Researcher: The target is a DUF3305 domain-containing protein from Betaproteobacteria, and the binder is a 77-residue minibinder. The sequence used may be just one domain of the protein.
Target sequence: MNYSVPMNERPSRTVAVILETAPANNRWEDFQWRLVAAVPDMGGEPRDGLRNASGHQRIFPGLELTLFQDEAEGYYLNASSGEPSVFVTVRFDEATGQPYAFMATLSYNEAARRMDGGERVERVPAWPELAEWLSAWVDVHYKPEPKQRRKPGSFKGKEGRLRERN
Starting binder, our first template: NDEEFLKEMYSDFMIMFYVRMAQGNPTWEELKESFEELLEEVSDEVEDKEKLKKMREEVLKELREKYEAFMAYRASQ

Predicted complex (target, then binder):
């Protein structure tokens, strides 16, 4: 692999994500699940939350958010949206059937490619410091070109396109 | 032991904060009440009550500072 940018120049941080499961509201599913939040990473291993009053919450720490130049458009689209977000790919443990956070990204485009490839991608808001970190990087490393006149035609409901019932 | 459990408690307090801020617009008093409720639920396993008291004071101060910063961010958007 040819690295065109030195590793110590690619900004990176980690995030933790919270998934919650609860008994399903219908008889053909064993449980319902949702992505609850993304929070600053505080280390450790995946674990249950100490308080589970609203459902069974699991914390998945250590998900890397590394900014790559070739994803700069995806970061820009996220950072300039009305609600900059962390996109989390969720998979299911083959032995237990439980959801887990496989990876996270700040790139709208990477999230879209994963969804097009059949993966389950969910989004939650980025907390302010993360959003500002992303925006600062985008301001330096991406210059959107003025929009050439193109046929407007595509639209998407961000919630509708990213949500699938399990 | 107390030290490992206190780390998990701290993590859960921060998670509570970020979840509440992401999902709503709580007042500081509502957030503080949520913190005190969580603390009460999980604190019985801490044997060193002086460490618990100190952690409570430090976390509350940190939550207030984070709340102020979060609200300043929202006002700037």
């Amino acid at each position: 692999m040819n690295y065109s940018v030195p590793m110590n120049e690619r900004p990176s941080r980690t995030v933790a994500v919270i998934l919650e499961t609860a008994p399903a509201n219908n008889r053909w599913e064993d449980f319902q699940w949702r992505l609850v939040a993304a929070v600053p990473d505080m280390g450790g291993e995946p674990r249950d939350g100490l308080r589970n009053a609203s459902g069974h919450q699991r914390i998945f720490p250590g998900l890397e958010l590394t900014l790559f130049q070739d994803e700069a458009e995806g970061y820009y689209l996220n950072a300039s949206s009305g609600e900059p977000s962390v996109f989390v790919t969720v998979r299911f443990d083959e032995a237990t059937g439980q959801p887990y956070a496989f990876m996270a990204t700040l790139s709208y485009n990477e999230a879209a490619r994963r969804m097009d490839g059949g993966e389950r991608v969910e989004r939650v808001p980025a907390w302010p410091e993360l959003a500002e970190w992303l925006s600062a990087w985008v301001d330096v490393h991406y210059k959107p070109e003025p929009k050439q006149r193109r046929k407007p035609g595509s639209f998407k409901g961000k919630e509708g396109r990213l949500r699938e019932r399990n | 032991n107390d030290e490992e459990f206190l780390k998990e408690m701290y993590s859960d307090f921060m998670i509570m904060f970020y979840v509440r801020m992401a999902q709503g617009n709580p007042t500081w008093e509502e957030l503080k009440e949520s913190f005190e409720e969580l603390l009460e639920e999980v604190s019985d396993e801490v044997e060193d009550k002086e460490k618990l008291k100190k952690m409570r004071e430090e976390v509350l101060k940190e939550l207030r500072e984070k709340y102020e910063a979060f609200m300043a961010y929202r006002a700037s958007q």
Every structure and every binding outcome we discuss is a computed prediction, not a laboratory measurement. First variant: F to I at position 70 of the binder. Does it weaken or strengthen binding to the target?

Modeller: F70 sits on helix 3 and packs against the target's P128. The predicted answer is neither; binding is steady, so the template is unchanged. I70 still packs against P128. Probably one greasy side chain replaces another here without needing the aromatic ring.

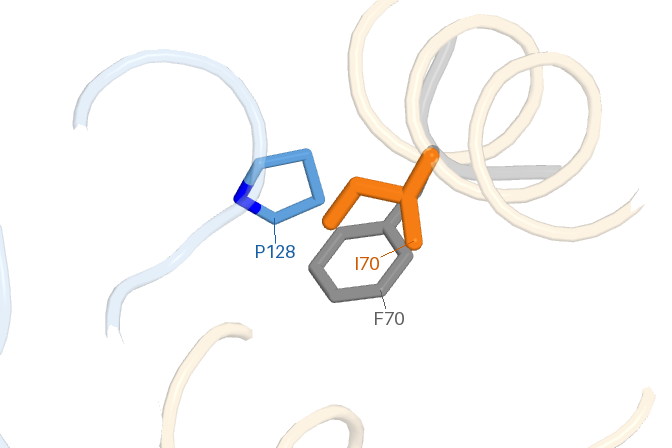
Close-up of F to I at position 70 beside the target's P128, with the old side chain gray, the new one orange and the target blue. Dashes in these pictures mark polar contacts in a single prediction; the discussion ignores those that don't recur across predictions.

Researcher: Next, Y to V at position 73. Does this variant hold on to the target more tightly?

Modeller: Y73 is also on helix 3, where it packs against the target's P128 and E132. Seemingly not; the predicted grip loosens, and the template stays. V73 keeps P128 but loses E132. A likely reason is size: valine is too short to cover both residues.

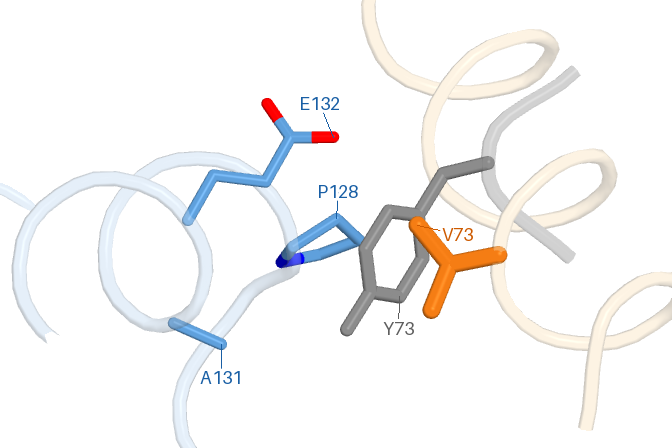
Close-up of Y to V at position 73, with the target's P128, A131 and E132.

Researcher: Back to position 70, this time F to A. Will the target be bound less tightly?

Modeller: The template still has F70 packed on the target's P128. The prediction is no, equally tightly, and the template stands. A70 makes only slight contact with P128, so most of the packing disappears at no visible cost. That suggests this contact contributes little by itself.

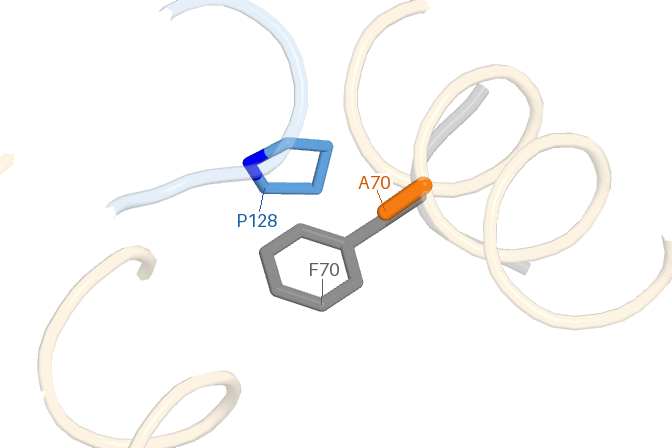
Close-up of F to A at position 70, with the target's P128.

Researcher: Now a triple variant: M to P at position 9, E to Q at position 41 and F to L at position 70. Does it reduce binding to the target?

Modeller: In the template, M9 on helix 1 packs against the target's L50. E41 on helix 2 packs against R51 and forms a salt bridge with it, and F70 packs on P128. Yes, binding is predicted to fall, so none of the three is kept. P9 has no lasting target contact, Q41 only brushes L50, and L70 only grazes P128. Y73 also loses E132. Neutral glutamine cannot form a salt bridge with R51, which may contribute, but the substitutions come together and their shares can't be separated.

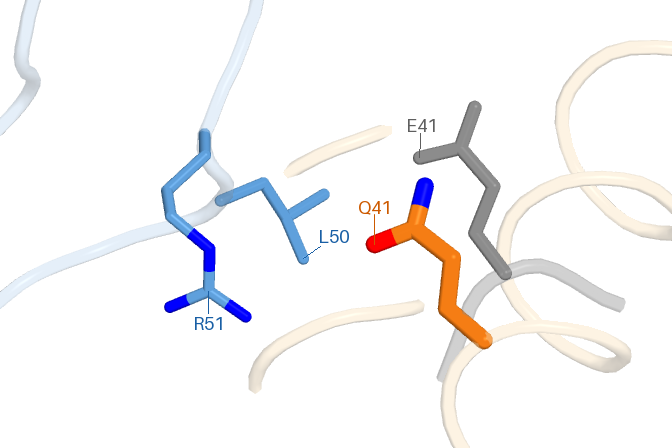
Close-up of E to Q at position 41, with the target's L50 and R51.

Researcher: Another triple: E to P at position 8, Q to K at position 23 and V to A at position 42. Which bin does it go in: stronger binder, weaker binder or no change?

Modeller: E8 lightly touches the target's R47, Q23 lightly touches R34 and V36, and V42 on helix 2 has no steady contact. The predicted bin is no change, and the template remains. P8 still only touches R47, K23 lies loosely near E20, V36 and S54, and A42 contacts nothing. E41 loses its packing on R51. Since the old contacts were slight, there was probably little to lose.

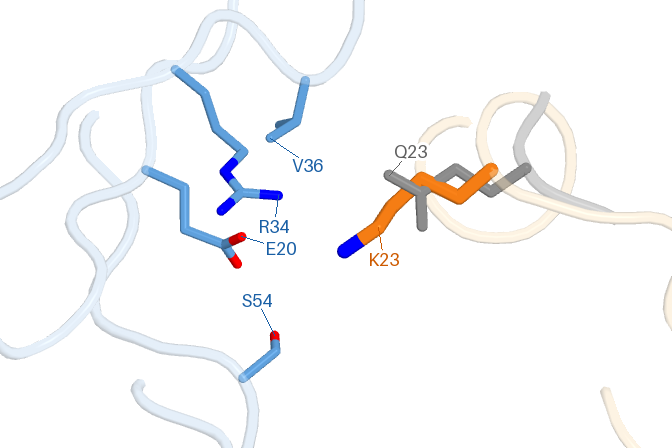
Close-up of Q to K at position 23, with the target's E20, R34, V36 and S54.

Researcher: A single substitution next, A to R at position 69. Does it compromise recognition of the target?

Modeller: A69 is on helix 3 and has no steady target contact. No, recognition is predicted to improve, so R69 is carried into the new template. It forms salt bridges with the target's E129 and E132. Elsewhere, E8 gains a salt bridge with R47, while E41 loses its packing on R51. The likely reason is charge: a positive side chain meets two negative ones where alanine offered nothing.

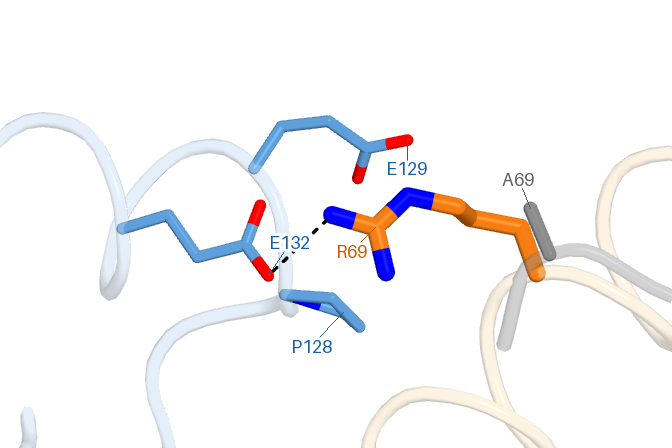
Close-up of A to R at position 69, with the target's P128, E129 and E132.

Researcher: On that template, take M to Q at position 16, Y to E at position 18 and R to L at position 69. Does this weaken or strengthen binding?

Modeller: M16 lightly touches the target's L50, Y18 packs against V39, P40 and W127, and R69 holds its salt bridges to E129 and E132. The variant is predicted to weaken binding, and by a large margin, so the template stays. The modelling finds no reliable placement for it on the target, so no new contacts can be read. Putting charged glutamate among V39, P40 and W127 is a plausible cause, though losing R69 could matter too, and nothing here separates them.

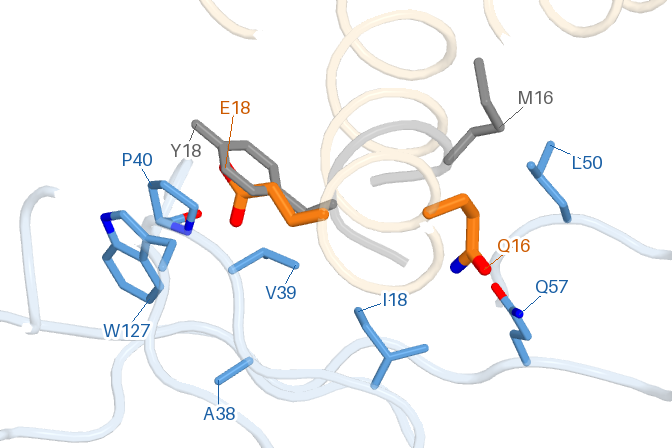
Close-up of Y to E at position 18 and M to Q at position 16, laid onto the earlier design's pose, with the target's I18, A38, V39, P40, L50, Q57 and W127.

Researcher: Q to R at position 77, alone. Does this variant hold on more tightly?

Modeller: Q77 lies in the loop at the binder's end, with no steady target contact. Seemingly not; the predicted grip stays similar, and Q77 remains in the template. R77 lightly touches the target's G82 and E83. Q23 gains packing on V36 while E8 loses its packing on R47. Such light contact probably adds little.

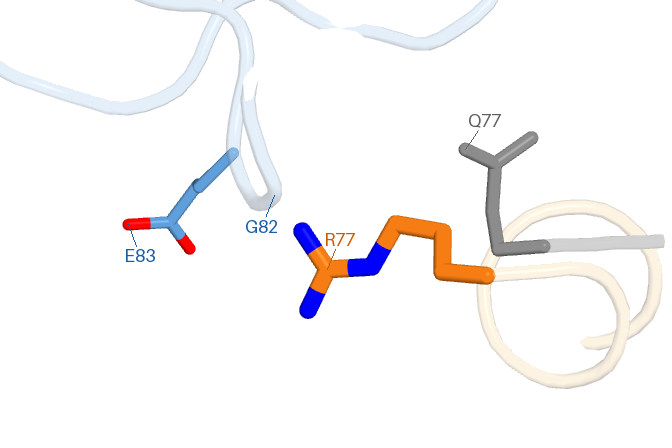
Close-up of Q to R at position 77, with the target's G82 and E83.

Researcher: Then V to L at position 19, Q to M at position 23 and F to Y at position 70. Will the target be bound less tightly?

Modeller: V19 packs against the target's V36, Q23 lightly touches R34 and V36, and F70 now packs on both W127 and P128. No, equally tightly by prediction, so the template is unchanged. L19 packs on I18 instead, M23 packs on V36, and Y70 keeps only P128. S11 trades its hydrogen bond with R47 for packing on M42, R69 gains packing on E129, and E8 loses both its packing and its salt bridge with R47. Gains and losses may simply offset each other.

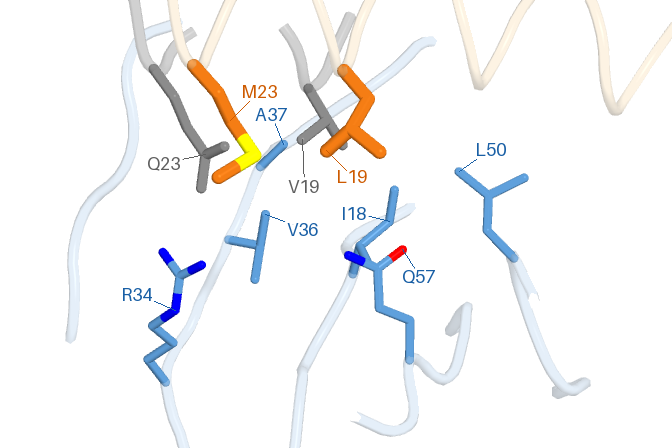
Close-up of V to L at position 19 and Q to M at position 23, with the target's I18, R34, V36, A37, L50 and Q57.

Researcher: What about E to L at position 8, S to K at position 11 and E to K at position 45? Does this reduce binding to the target?

Modeller: E8 packs on the target's R47 and forms a salt bridge with it, S11 hydrogen-bonds to R47, and E45 on helix 2 has no steady contact. No, binding is predicted to increase, and all three substitutions join R69 in the new template. L8 packs on R47 and L50, while K11 packs on M42 and hydrogen-bonds to its backbone. K45 still touches nothing. M9 regains L50, D12 hydrogen-bonds to the backbone of L50, and L38 shifts its packing from L50 to R51. Greasy leucine probably suits L50, but no variant isolates the three.

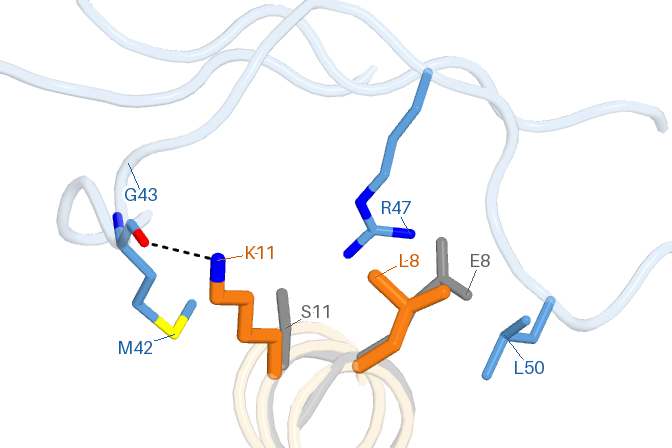
Close-up of S to K at position 11 and E to L at position 8, with the target's M42, G43, R47 and L50.

Researcher: With those in place, S to E at position 43. Stronger, weaker or no change?

Modeller: S43 is on helix 2 and has no steady target contact. The predicted bin is no change, and the template stays. E43 has no steady contact either, so the added charge probably has no partner on the target.

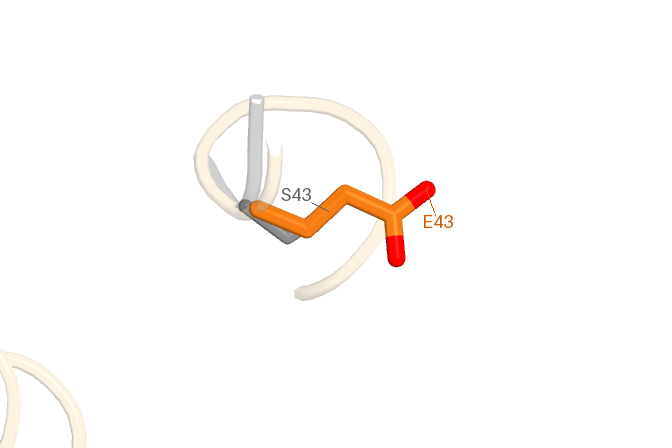
Close-up of S to E at position 43, with no target residue near enough to be drawn.

Researcher: Combine S to E at position 43 with D to E at position 2 and Q to R at position 77. Is recognition compromised?

Modeller: None of the three old residues has a steady target contact. No, recognition is predicted to be unaffected, so the template stands. E2 and E43 still reach nothing. R77 hydrogen-bonds to the backbone of the target's S81 and packs on P84. Y73 gains A131, but M9 loses L50, which may cancel any benefit.

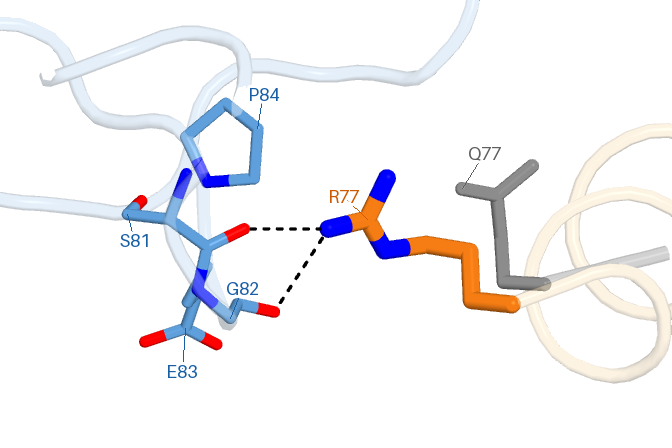
Close-up of Q to R at position 77 in the variant with D2E and S43E, with the target's S81, G82, E83 and P84.

Researcher: Try K to E at position 7, F to L at position 13 and Q to R at position 77. Weaker or stronger?

Modeller: Again, no old residue here has a steady target contact. Neither, by prediction; binding is steady and the template is kept. E7 and L13 stay clear of the target, while R77 hydrogen-bonds to the backbone of S81 and G82 and packs on P84. A22 gains P125, E37 gains a salt bridge with R51 and Y73 gains A131, while L8 loses L50. The contacts don't explain why those gains bring no improvement.

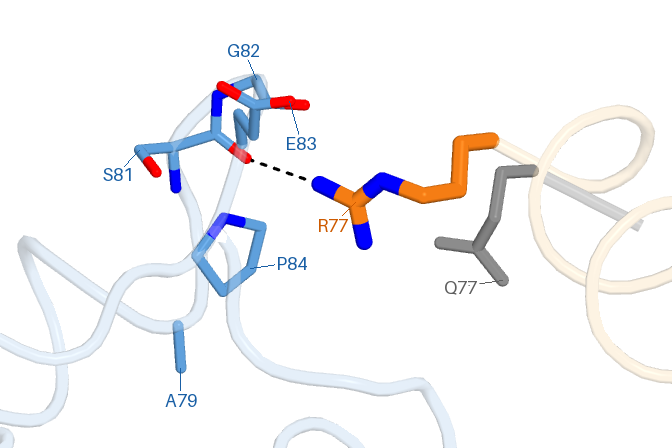
Close-up of Q to R at position 77 in the variant with K7E and F13L, with the target's A79, S81, G82, E83 and P84.

Researcher: D to R at position 12, by itself. Does the variant grip the target more tightly?

Modeller: D12 on helix 1 forms a salt bridge with the target's R47, hydrogen-bonds to the backbone of L50 and packs on L50. Seemingly not; its grip is predicted to loosen greatly, and D12 stays in the template. The modelling gives no dependable pose for R12. The likely reason is charge: arginine would set positive against positive at R47.

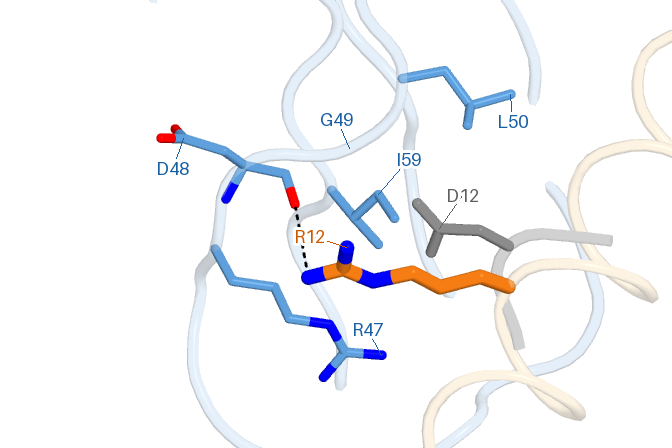
Close-up of D to R at position 12, with the target's R47, D48, G49, L50 and I59.

Researcher: E to A at position 4, K to E at position 53 and Q to R at position 77. Is the target bound less tightly?

Modeller: All three old residues lack steady target contacts. No, equally tightly by prediction, and the template holds. A4 and E53 remain without contacts, and R77 hydrogen-bonds to the backbone of G82. One polar contact at the chain's end probably counts for little.

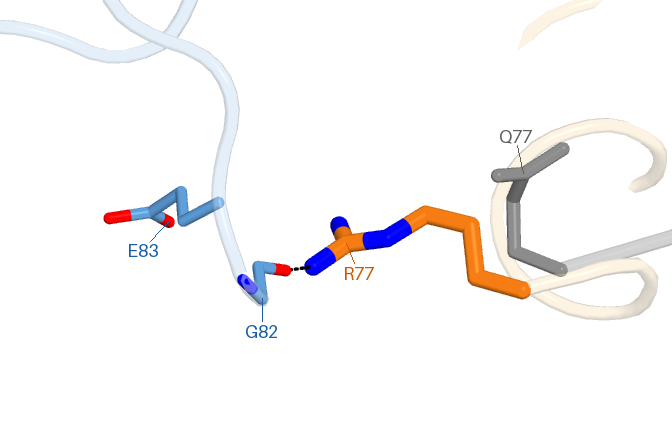
Close-up of Q to R at position 77 in the variant with E4A and K53E, with the target's G82 and E83.

Researcher: And Q to R at position 77 alone on this template. Does it reduce binding?

Modeller: Q77 has no steady target contact. No, binding is predicted to hold, with no gain either, so Q77 stays. R77 packs on P84. Its partners change from variant to variant, which suggests a loosely held side chain.

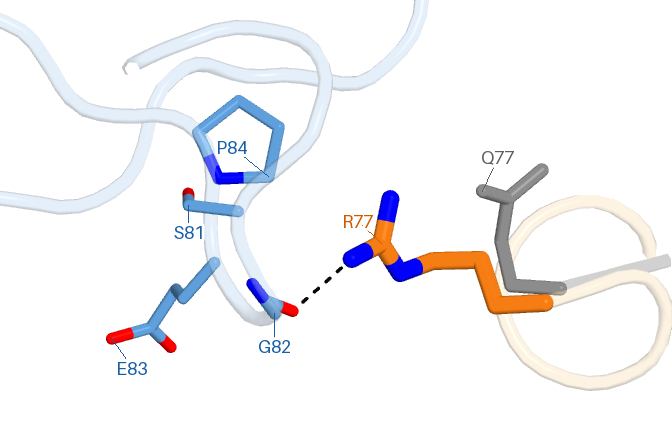
Close-up of Q to R at position 77 alone, with the target's S81, G82, E83 and P84.

Researcher: Which design finishes as the best?

Modeller: The template carrying E8L, S11K, E45K and A69R, which is predicted to bind better than the starting design.
Final binder: NDEEFLKLMYKDFMIMFYVRMAQGNPTWEELKESFEELLEEVSDKVEDKEKLKKMREEVLKELREKYERFMAYRASQ

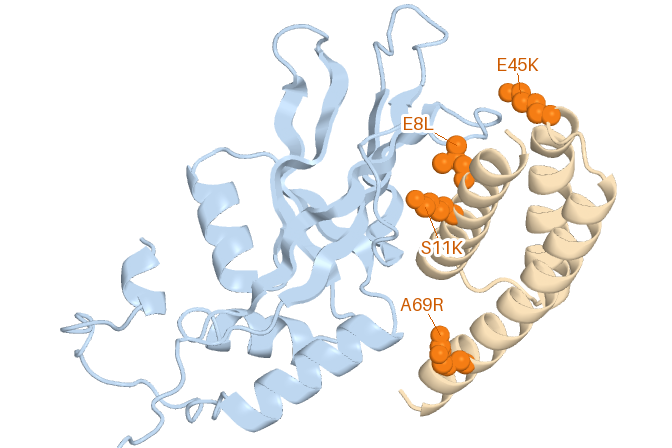
The whole final complex, with the target pale blue, the binder pale orange and the side chains that differ from the start as orange spheres.

Researcher: So what does this target want from a binder?

Modeller: The predictions favor a helix 1 that is greasy where it meets L50, M42 and the strands, with charge placed precisely. F5, L8 and M9 pack on L50, and I15 reaches I18, M42 and I59. Y18 covers V39, P40 and W127; a charged residue there looks risky, though that evidence comes from a combined variant. Position 12 needs a negative side chain for R47, and reversing its charge is the clearest thing to avoid. K11 suits M42, with its credit shared among three substitutions.

On helix 2, E41 pairs with R51, and keeping its charge seems prudent, though its loss was only tested in company. On helix 3, a positive residue at position 69 answers E129 and E132, the best-isolated gain. Position 73 favors a large tyrosine over valine, whereas position 70 tolerates isoleucine or even alanine. Arginine at position 77 finds contacts but no predicted benefit, so new contacts alone are a poor guide.